User: The target is a bacterial phosphohydrolase, with this sequence: MSWIQTYTGKAFYPLREEPGIIDIRDIAHALSLQCRFNGHCSDFYSVAQHSVHVSEVVPDAFALWGLLHDAAEAYLTDLPRPVKSHMPQFRDLEDRLLGLIMAQHQLSMPMPDEVRLADEQMLMTEARDLMEVPPMDWKIPVMPFDDMKIKPLSPKKAEQLFLQRYAELTA

The starting design is a 67-residue minibinder: QEMSPEERREAYREFYREMYVAYRAFRENPGEENLQAVRRLFRRIERELGHADAMRLFAAVRRRIDR

The predicted pose of the binder on its target:
């Protein structure tokens, strides 16, 4: 089988150069049902909500990039970094699909450093609020946001928030 | 205490130099001391210049060092 069915009922072919229609409704829905930290956080906390938060903390010029930075995971899911680092074909697929998503929004690859930094800082904030004290330092050279506390949203609420943010940034 | 635009530009340049030194040291030797030095400096820059400018500053340093 070379295709998957999306939330809106489309065939999507992950391995093809032209994989199919990329619909933001499919992205928002799928990301709202994917839990951060491979599910090891204390409560369900979606990639969709994470994406909204990143879009809100980057400089304004990078907000749409921040919202969409994990959008390829809507089709490929996410793998833990230690595993993904040993799967170069998966990383290439992920980068290619993200590039198609970004091109559709008139955005350029690679990920801007501002987005990468915001994502790291958001990770530290999320870990502070939703994870046990780590047994070893993750060695990320930023501190959590002081003025933010992560309050996990339901999947439906996170999906709604993602689509609202998308509409704001593409109007 | 608000900074004038000139004071703000001067602070940014000095923080850039400080962060360049700290982040380079961390990249060459990612031990606990160097890690915490970068973290503390980033927090200081956030307090002085705000989140947006602190991010722009650190992103610029990382672009120059990490290539």

Advisor: All the structures and binding effects discussed here are computed predictions rather than measurements.

User: What does the substitution L35F do to the binder?

Advisor: Predicted affinity falls, so the starting design remains the incumbent, the best so far. Leu35, in the binder's second helix, rests against the target's Lys139 and Pro141. With phenylalanine there, the binder has no reliable placement. The ring is still hydrophobic, so its bulk or flat shape may be the difficulty.

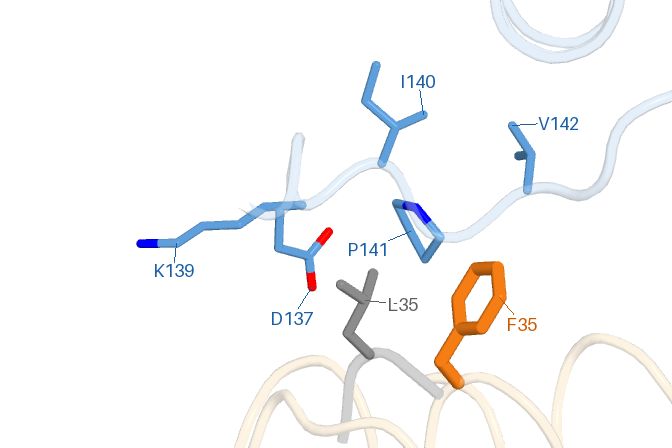
L35F, with the old side chain in gray, the new one in orange, and target residues including Lys139 and Pro141 in blue. Only one of the repeated predictions is pictured each time, with dashes for its possible hydrogen bonds; the text counts only contacts that most of the models share.

User: How does G31S compare?

Advisor: Predicted affinity is essentially unchanged, and the substitution is not kept. Position 31 lies in a binder loop, where neither glycine nor serine makes lasting contact with the target.

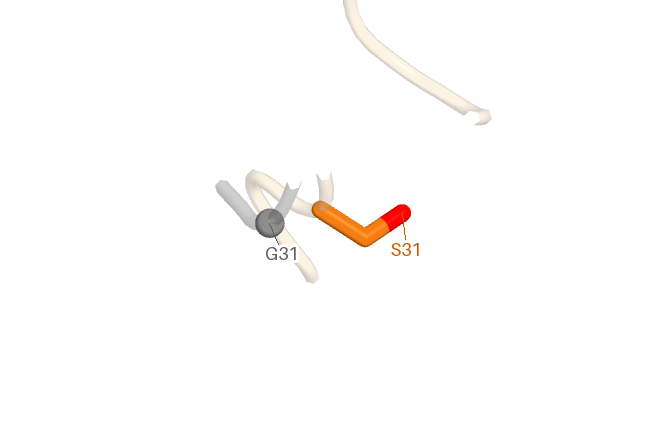
G31S, with no target residue near enough to be drawn.

User: What about L35R?

Advisor: The modelled interface deteriorates sharply, and the mutant has no dependable bound position. Arginine brings a positive charge to where leucine meets the target's Lys139 and Pro141. It probably suits that nonpolar contact poorly and may also repel the lysine.

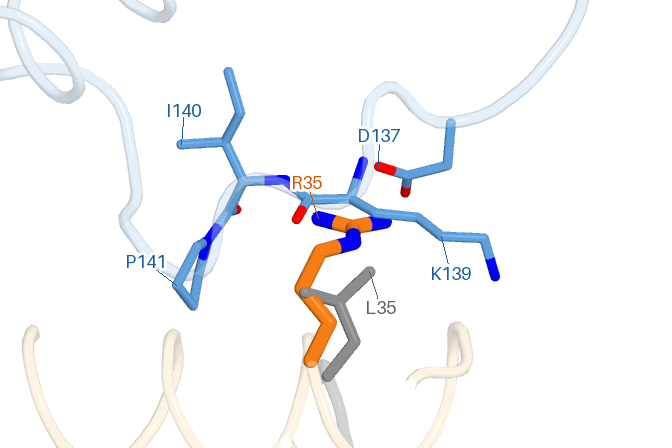
L35R laid onto the incumbent's pose, beside target residues Asp137, Lys139, Ile140 and Pro141.

User: What happens with A59K?

Advisor: Predicted affinity falls steeply. Ala59, in the binder's third helix, sits against the target's Asp113 and Glu114. Lysine might seem a natural partner for those acids, yet no convincing complex emerges. A plausible reading is that the helix lies too close to the target for a long side chain.

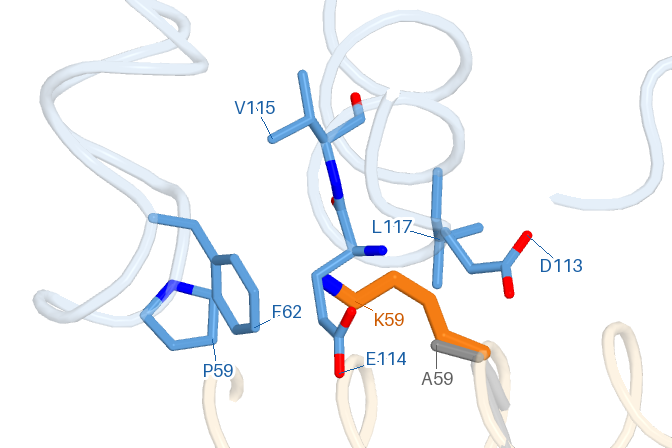
A59K superimposed on the incumbent's pose, among target residues including Asp113, Glu114 and Leu117.

User: And R43N?

Advisor: Predicted affinity holds about level, so the incumbent stays. Arg43, in the binder's second helix, lies against the target's Met143, hydrogen-bonds to the Pro144 backbone and forms a salt bridge with Asp146. Asparagine only grazes Met143, while the binder's His51 gains a hydrogen bond to the backbone of target Val57. Either the arginine's contacts add little, or the new bond offsets their loss.

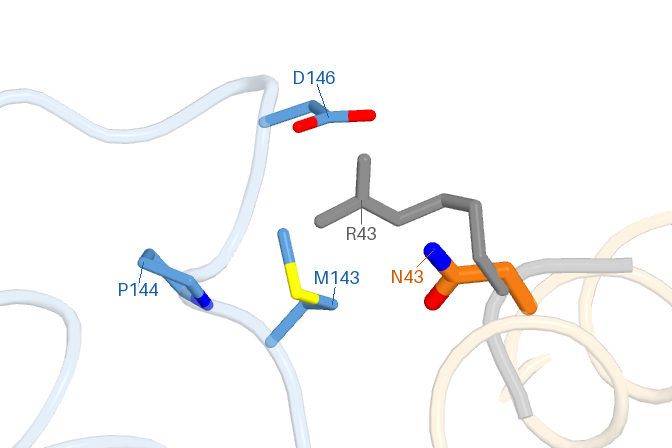
R43N with target residues Met143, Pro144 and Asp146.

User: What does R43E do at the same position?

Advisor: Here the modelled interface deteriorates badly, leaving the binder's placement uncertain. Since asparagine is tolerated, losing arginine is unlikely to be the whole cause. More probably, glutamate turns an attraction to the target's Asp146 into repulsion. Removing a charge and reversing it are different tests.

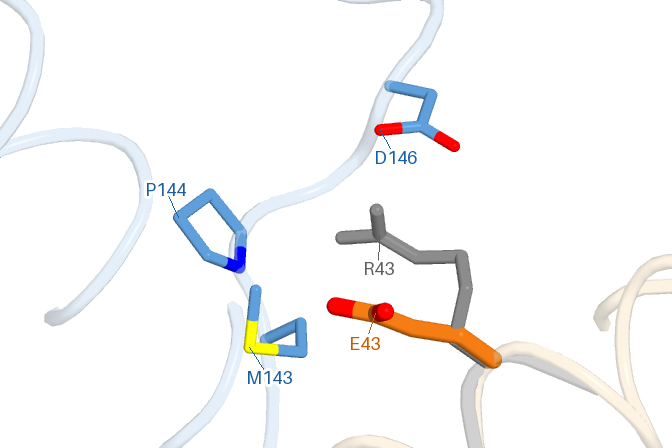
R43E overlaid on the incumbent's pose, near target residues Met143, Pro144 and Asp146.

User: How does the A59M mutant fare?

Advisor: There is a large fall in predicted affinity. Alanine's fit against the target's Asp113 and Glu114 gives way to a poorly defined complex. Methionine is long like lysine but uncharged, which points to size as their shared problem.

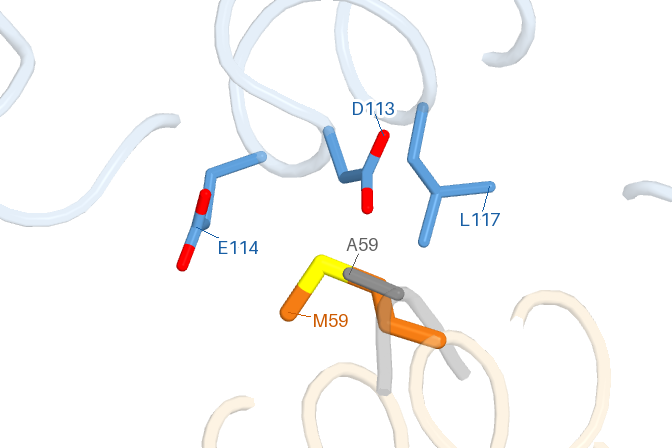
A59M beside target residues Asp113, Glu114 and Leu117.

User: What is the effect of R62S?

Advisor: Predicted affinity falls a long way. Arg62, in the binder's third helix, forms a salt bridge with the target's Glu120, and the serine mutant cannot be placed with confidence. Serine may simply be too short to reach the target, though this substitution does not separate size from charge.

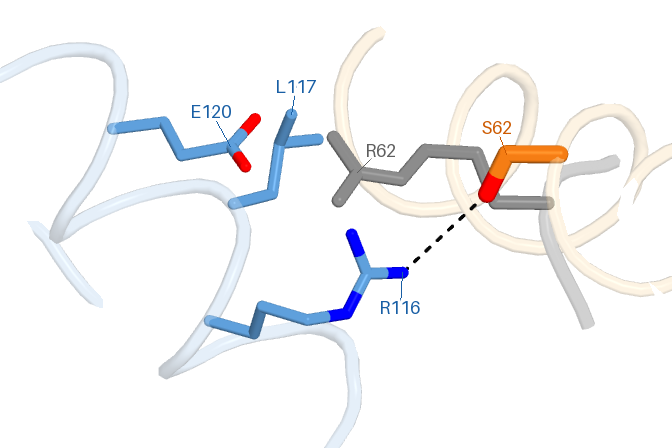
R62S with target residues Arg116, Leu117 and Glu120.

User: And R39E?

Advisor: The modelled interface deteriorates severely. From the second helix, the binder's Arg39 pairs with the target's Asp137, hydrogen-bonds to the Ile140 backbone and lies along Pro141, Val142 and Met143. Glutamate is shorter, oppositely charged and unable to donate that bond. Any of these differences could explain why no trustworthy bound arrangement appears.

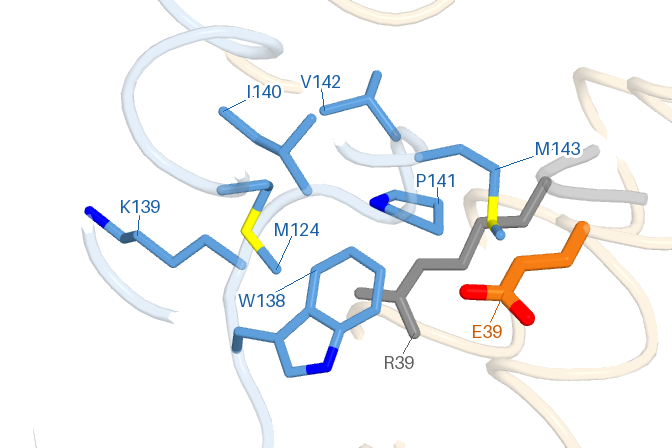
R39E with target Met124 and the target stretch from Trp138 to Met143.

User: What comes of R62E?

Advisor: Predicted affinity falls heavily, and the binding geometry is unresolved. An acid replaces the binder's salt-bridge partner for target Glu120, so repulsion may compound the loss of a large side chain.

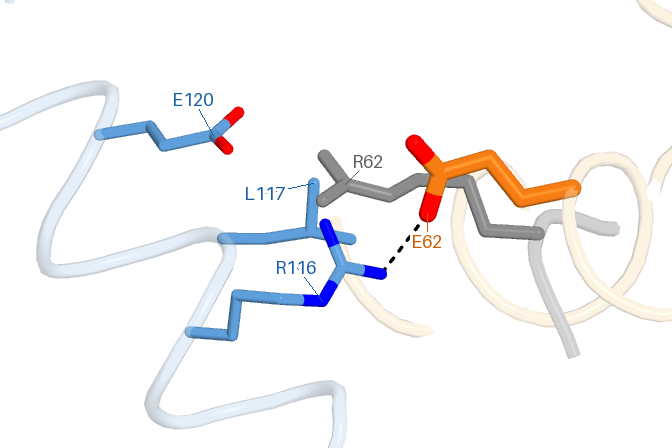
R62E near target residues Arg116, Leu117 and Glu120.

User: How about V38W?

Advisor: The modelled interface deteriorates greatly. Val38, in the binder's second helix, makes a nonpolar contact with the target's Pro141, whereas the tryptophan mutant finds no clear seat. The much larger indole probably crowds the proline, which the binder's Phe26, Leu35, Arg39 and Phe58 also surround.

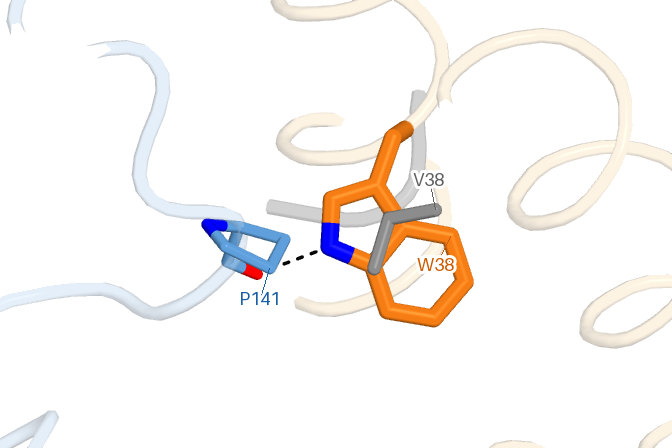
V38W next to target residue Pro141.

User: What does L35N give?

Advisor: A steep fall in predicted affinity, so the starting design is still the incumbent. Asparagine is near leucine in size but polar, and no credible complex replaces the contact with target Lys139 and Pro141. Together with phenylalanine and arginine, it suggests that this site prefers a medium-sized aliphatic side chain.

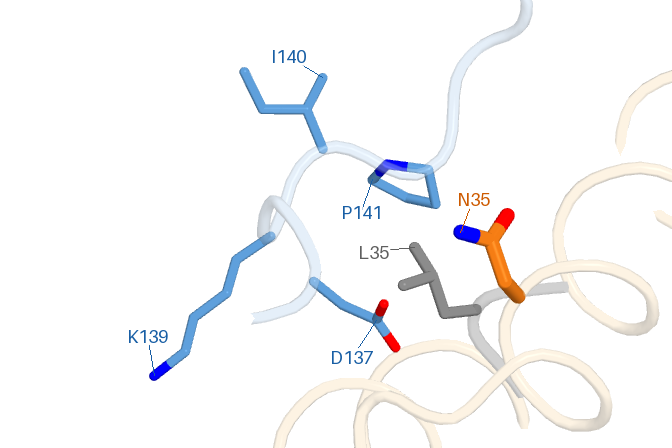
L35N with target residues Asp137, Lys139, Ile140 and Pro141.

User: What happens with F42M?

Advisor: Predicted affinity rises sharply, and this mutant becomes the incumbent. Phe42, in the binder's second helix, only brushes the target's Gln121, and methionine touches Leu117 and Val142 just as lightly. A backbone hydrogen bond between binder Pro30 and target Lys139 also disappears. These contacts do not explain so large a gain, although a flexible side chain might let its neighbours settle better.

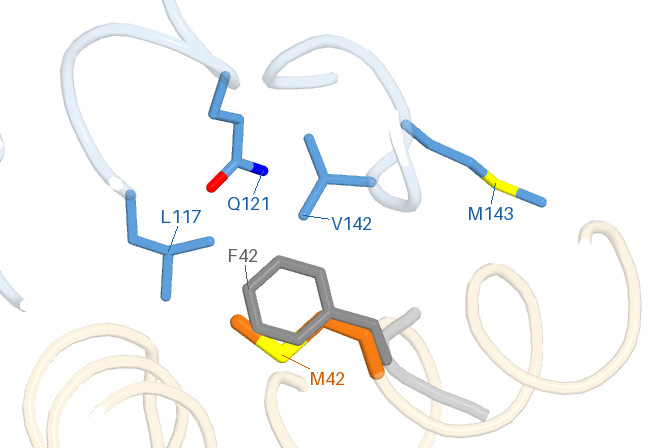
F42M among target residues Leu117, Gln121, Val142 and Met143.

User: With Met42 in place, what does E46A do?

Advisor: The modelled interface deteriorates markedly, so Glu46 stays. This residue of the binder's second helix hydrogen-bonds to the target's Gln121, while alanine makes no persistent contact. Binder Arg43 also loses its bond to the backbone of target Pro144, and binder Phe58 loses contact with target Pro141. The glutamate may therefore help align the wider interface.

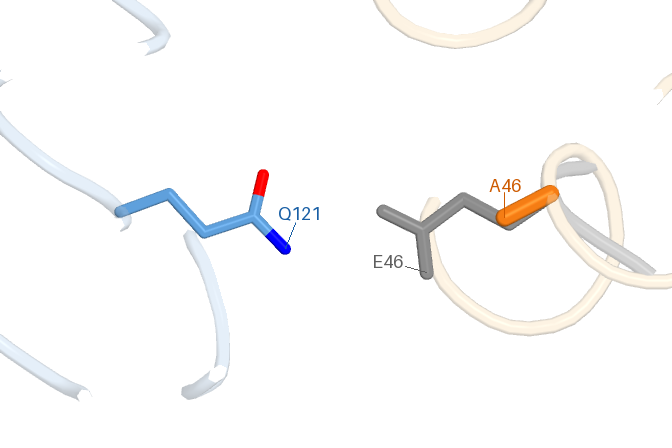
E46A beside target residue Gln121.

User: And A52K?

Advisor: Predicted affinity rises greatly, and A52K joins F42M in the incumbent. Ala52, in the binder's third helix, scarcely reaches the target's Pro59. Lysine extends along Val57, Val58 and Pro59, hydrogen-bonds to the Glu56 backbone and forms a salt bridge with Asp60. Both parts of the side chain probably help, with the hydrocarbon stem covering nonpolar surface and the charged tip finding oxygen partners.

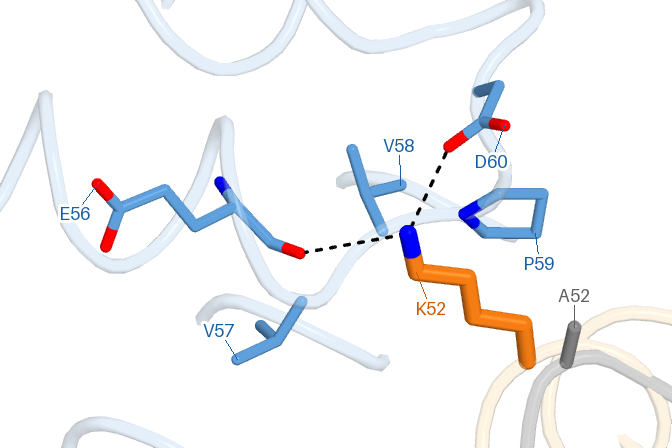
A52K alongside the target stretch from Glu56 to Asp60.

User: How does R67Q compare with that incumbent?

Advisor: Predicted affinity barely moves, and Arg67 is retained. Neither residue keeps contact with the target from the binder's C-terminal tail. Elsewhere, packing and a salt bridge with target Asp113 pass from binder Arg63 to Arg62, and binder His51 loses the hydrogen bond to target Val57 that it has in the incumbent. These shifts seem to have little net effect.

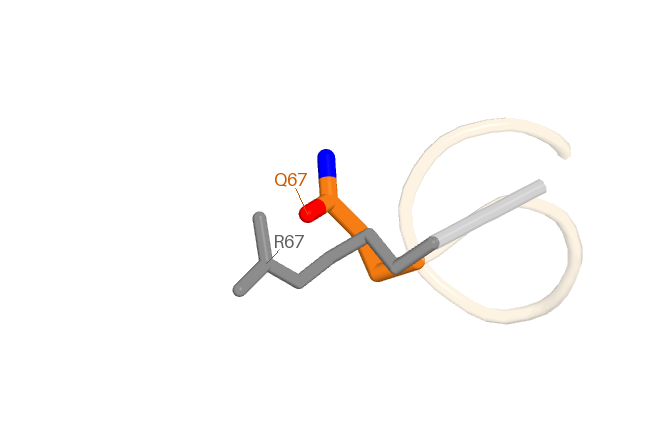
R67Q, with no target residue within drawing distance.

User: What about R62Y?

Advisor: The modelled interface is about as good as before, so the incumbent stands. The binder's Arg62 pairs with target Glu120 but also sits near the like-charged Arg116. Tyrosine gives up both and leans on target Asp113. The salt bridge thus appears replaceable, at least in this incumbent, perhaps because a large neutral residue offers packing that serine and glutamate cannot.

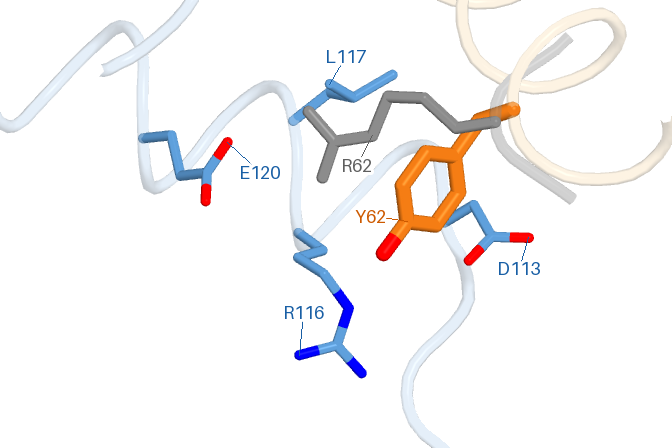
R62Y with target residues Asp113, Arg116, Leu117 and Glu120.

User: What is the effect of H51N?

Advisor: The modelled interface improves, and the substitution is carried forward. His51, in the binder's third helix, touches the target's Val57 and Phe145 and hydrogen-bonds to the Val57 backbone. Asparagine stays against Phe145 but bonds to Asp147 instead, while binder Met55 gains contact with target Val58. The compact amide may suit the aspartate and let the helix sit more snugly.

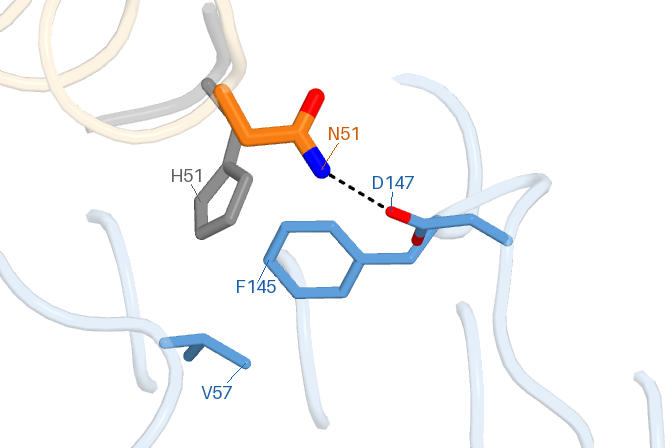
H51N beside target residues Val57, Phe145 and Asp147.

User: Which design is best overall?

Advisor: It is F42M+H51N+A52K, with a confidently modelled interface and predicted affinity far above that of the start. Its sequence is: QEMSPEERREAYREFYREMYVAYRAFRENPGEENLQAVRRLMRRIERELGNKDAMRLFAAVRRRIDR

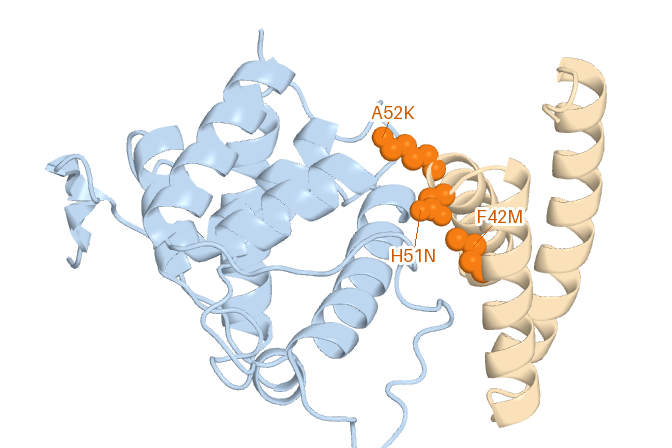
The whole final complex, with the target pale blue, the binder pale orange and the side chains of F42M+H51N+A52K as orange spheres.

User: What does this target want from a binder?

Advisor: The predictions favor a closely fitted nonpolar centre with polar partners around it. The binder's Phe26, Leu35, Val38 and Phe58 gather around target Pro141, while binder Met55 and Phe58 cover target Leu117. Of the residues tried, leucine is preferred at binder position 35, valine at 38, methionine at 42 and alanine at 59.

Around that centre, they favor long positive side chains that reach both an acid and the target backbone: binder Arg39 by target Asp137, and binder Lys52 by target Asp60. They also favor hydrogen bonds from binder Glu46 and Asn51 to target Gln121 and Asp147, respectively. Binder position 43 accepts arginine or asparagine, and 62 a large residue, arginine or tyrosine.

In the binder, the predictions argue against acids at 39, 43 and 62, bulk at 38 and 59, polar or aromatic replacements at 35, and very short side chains at 46 and 62. Even beside the target's acids, a positive charge is expected to help only where its side chain has room.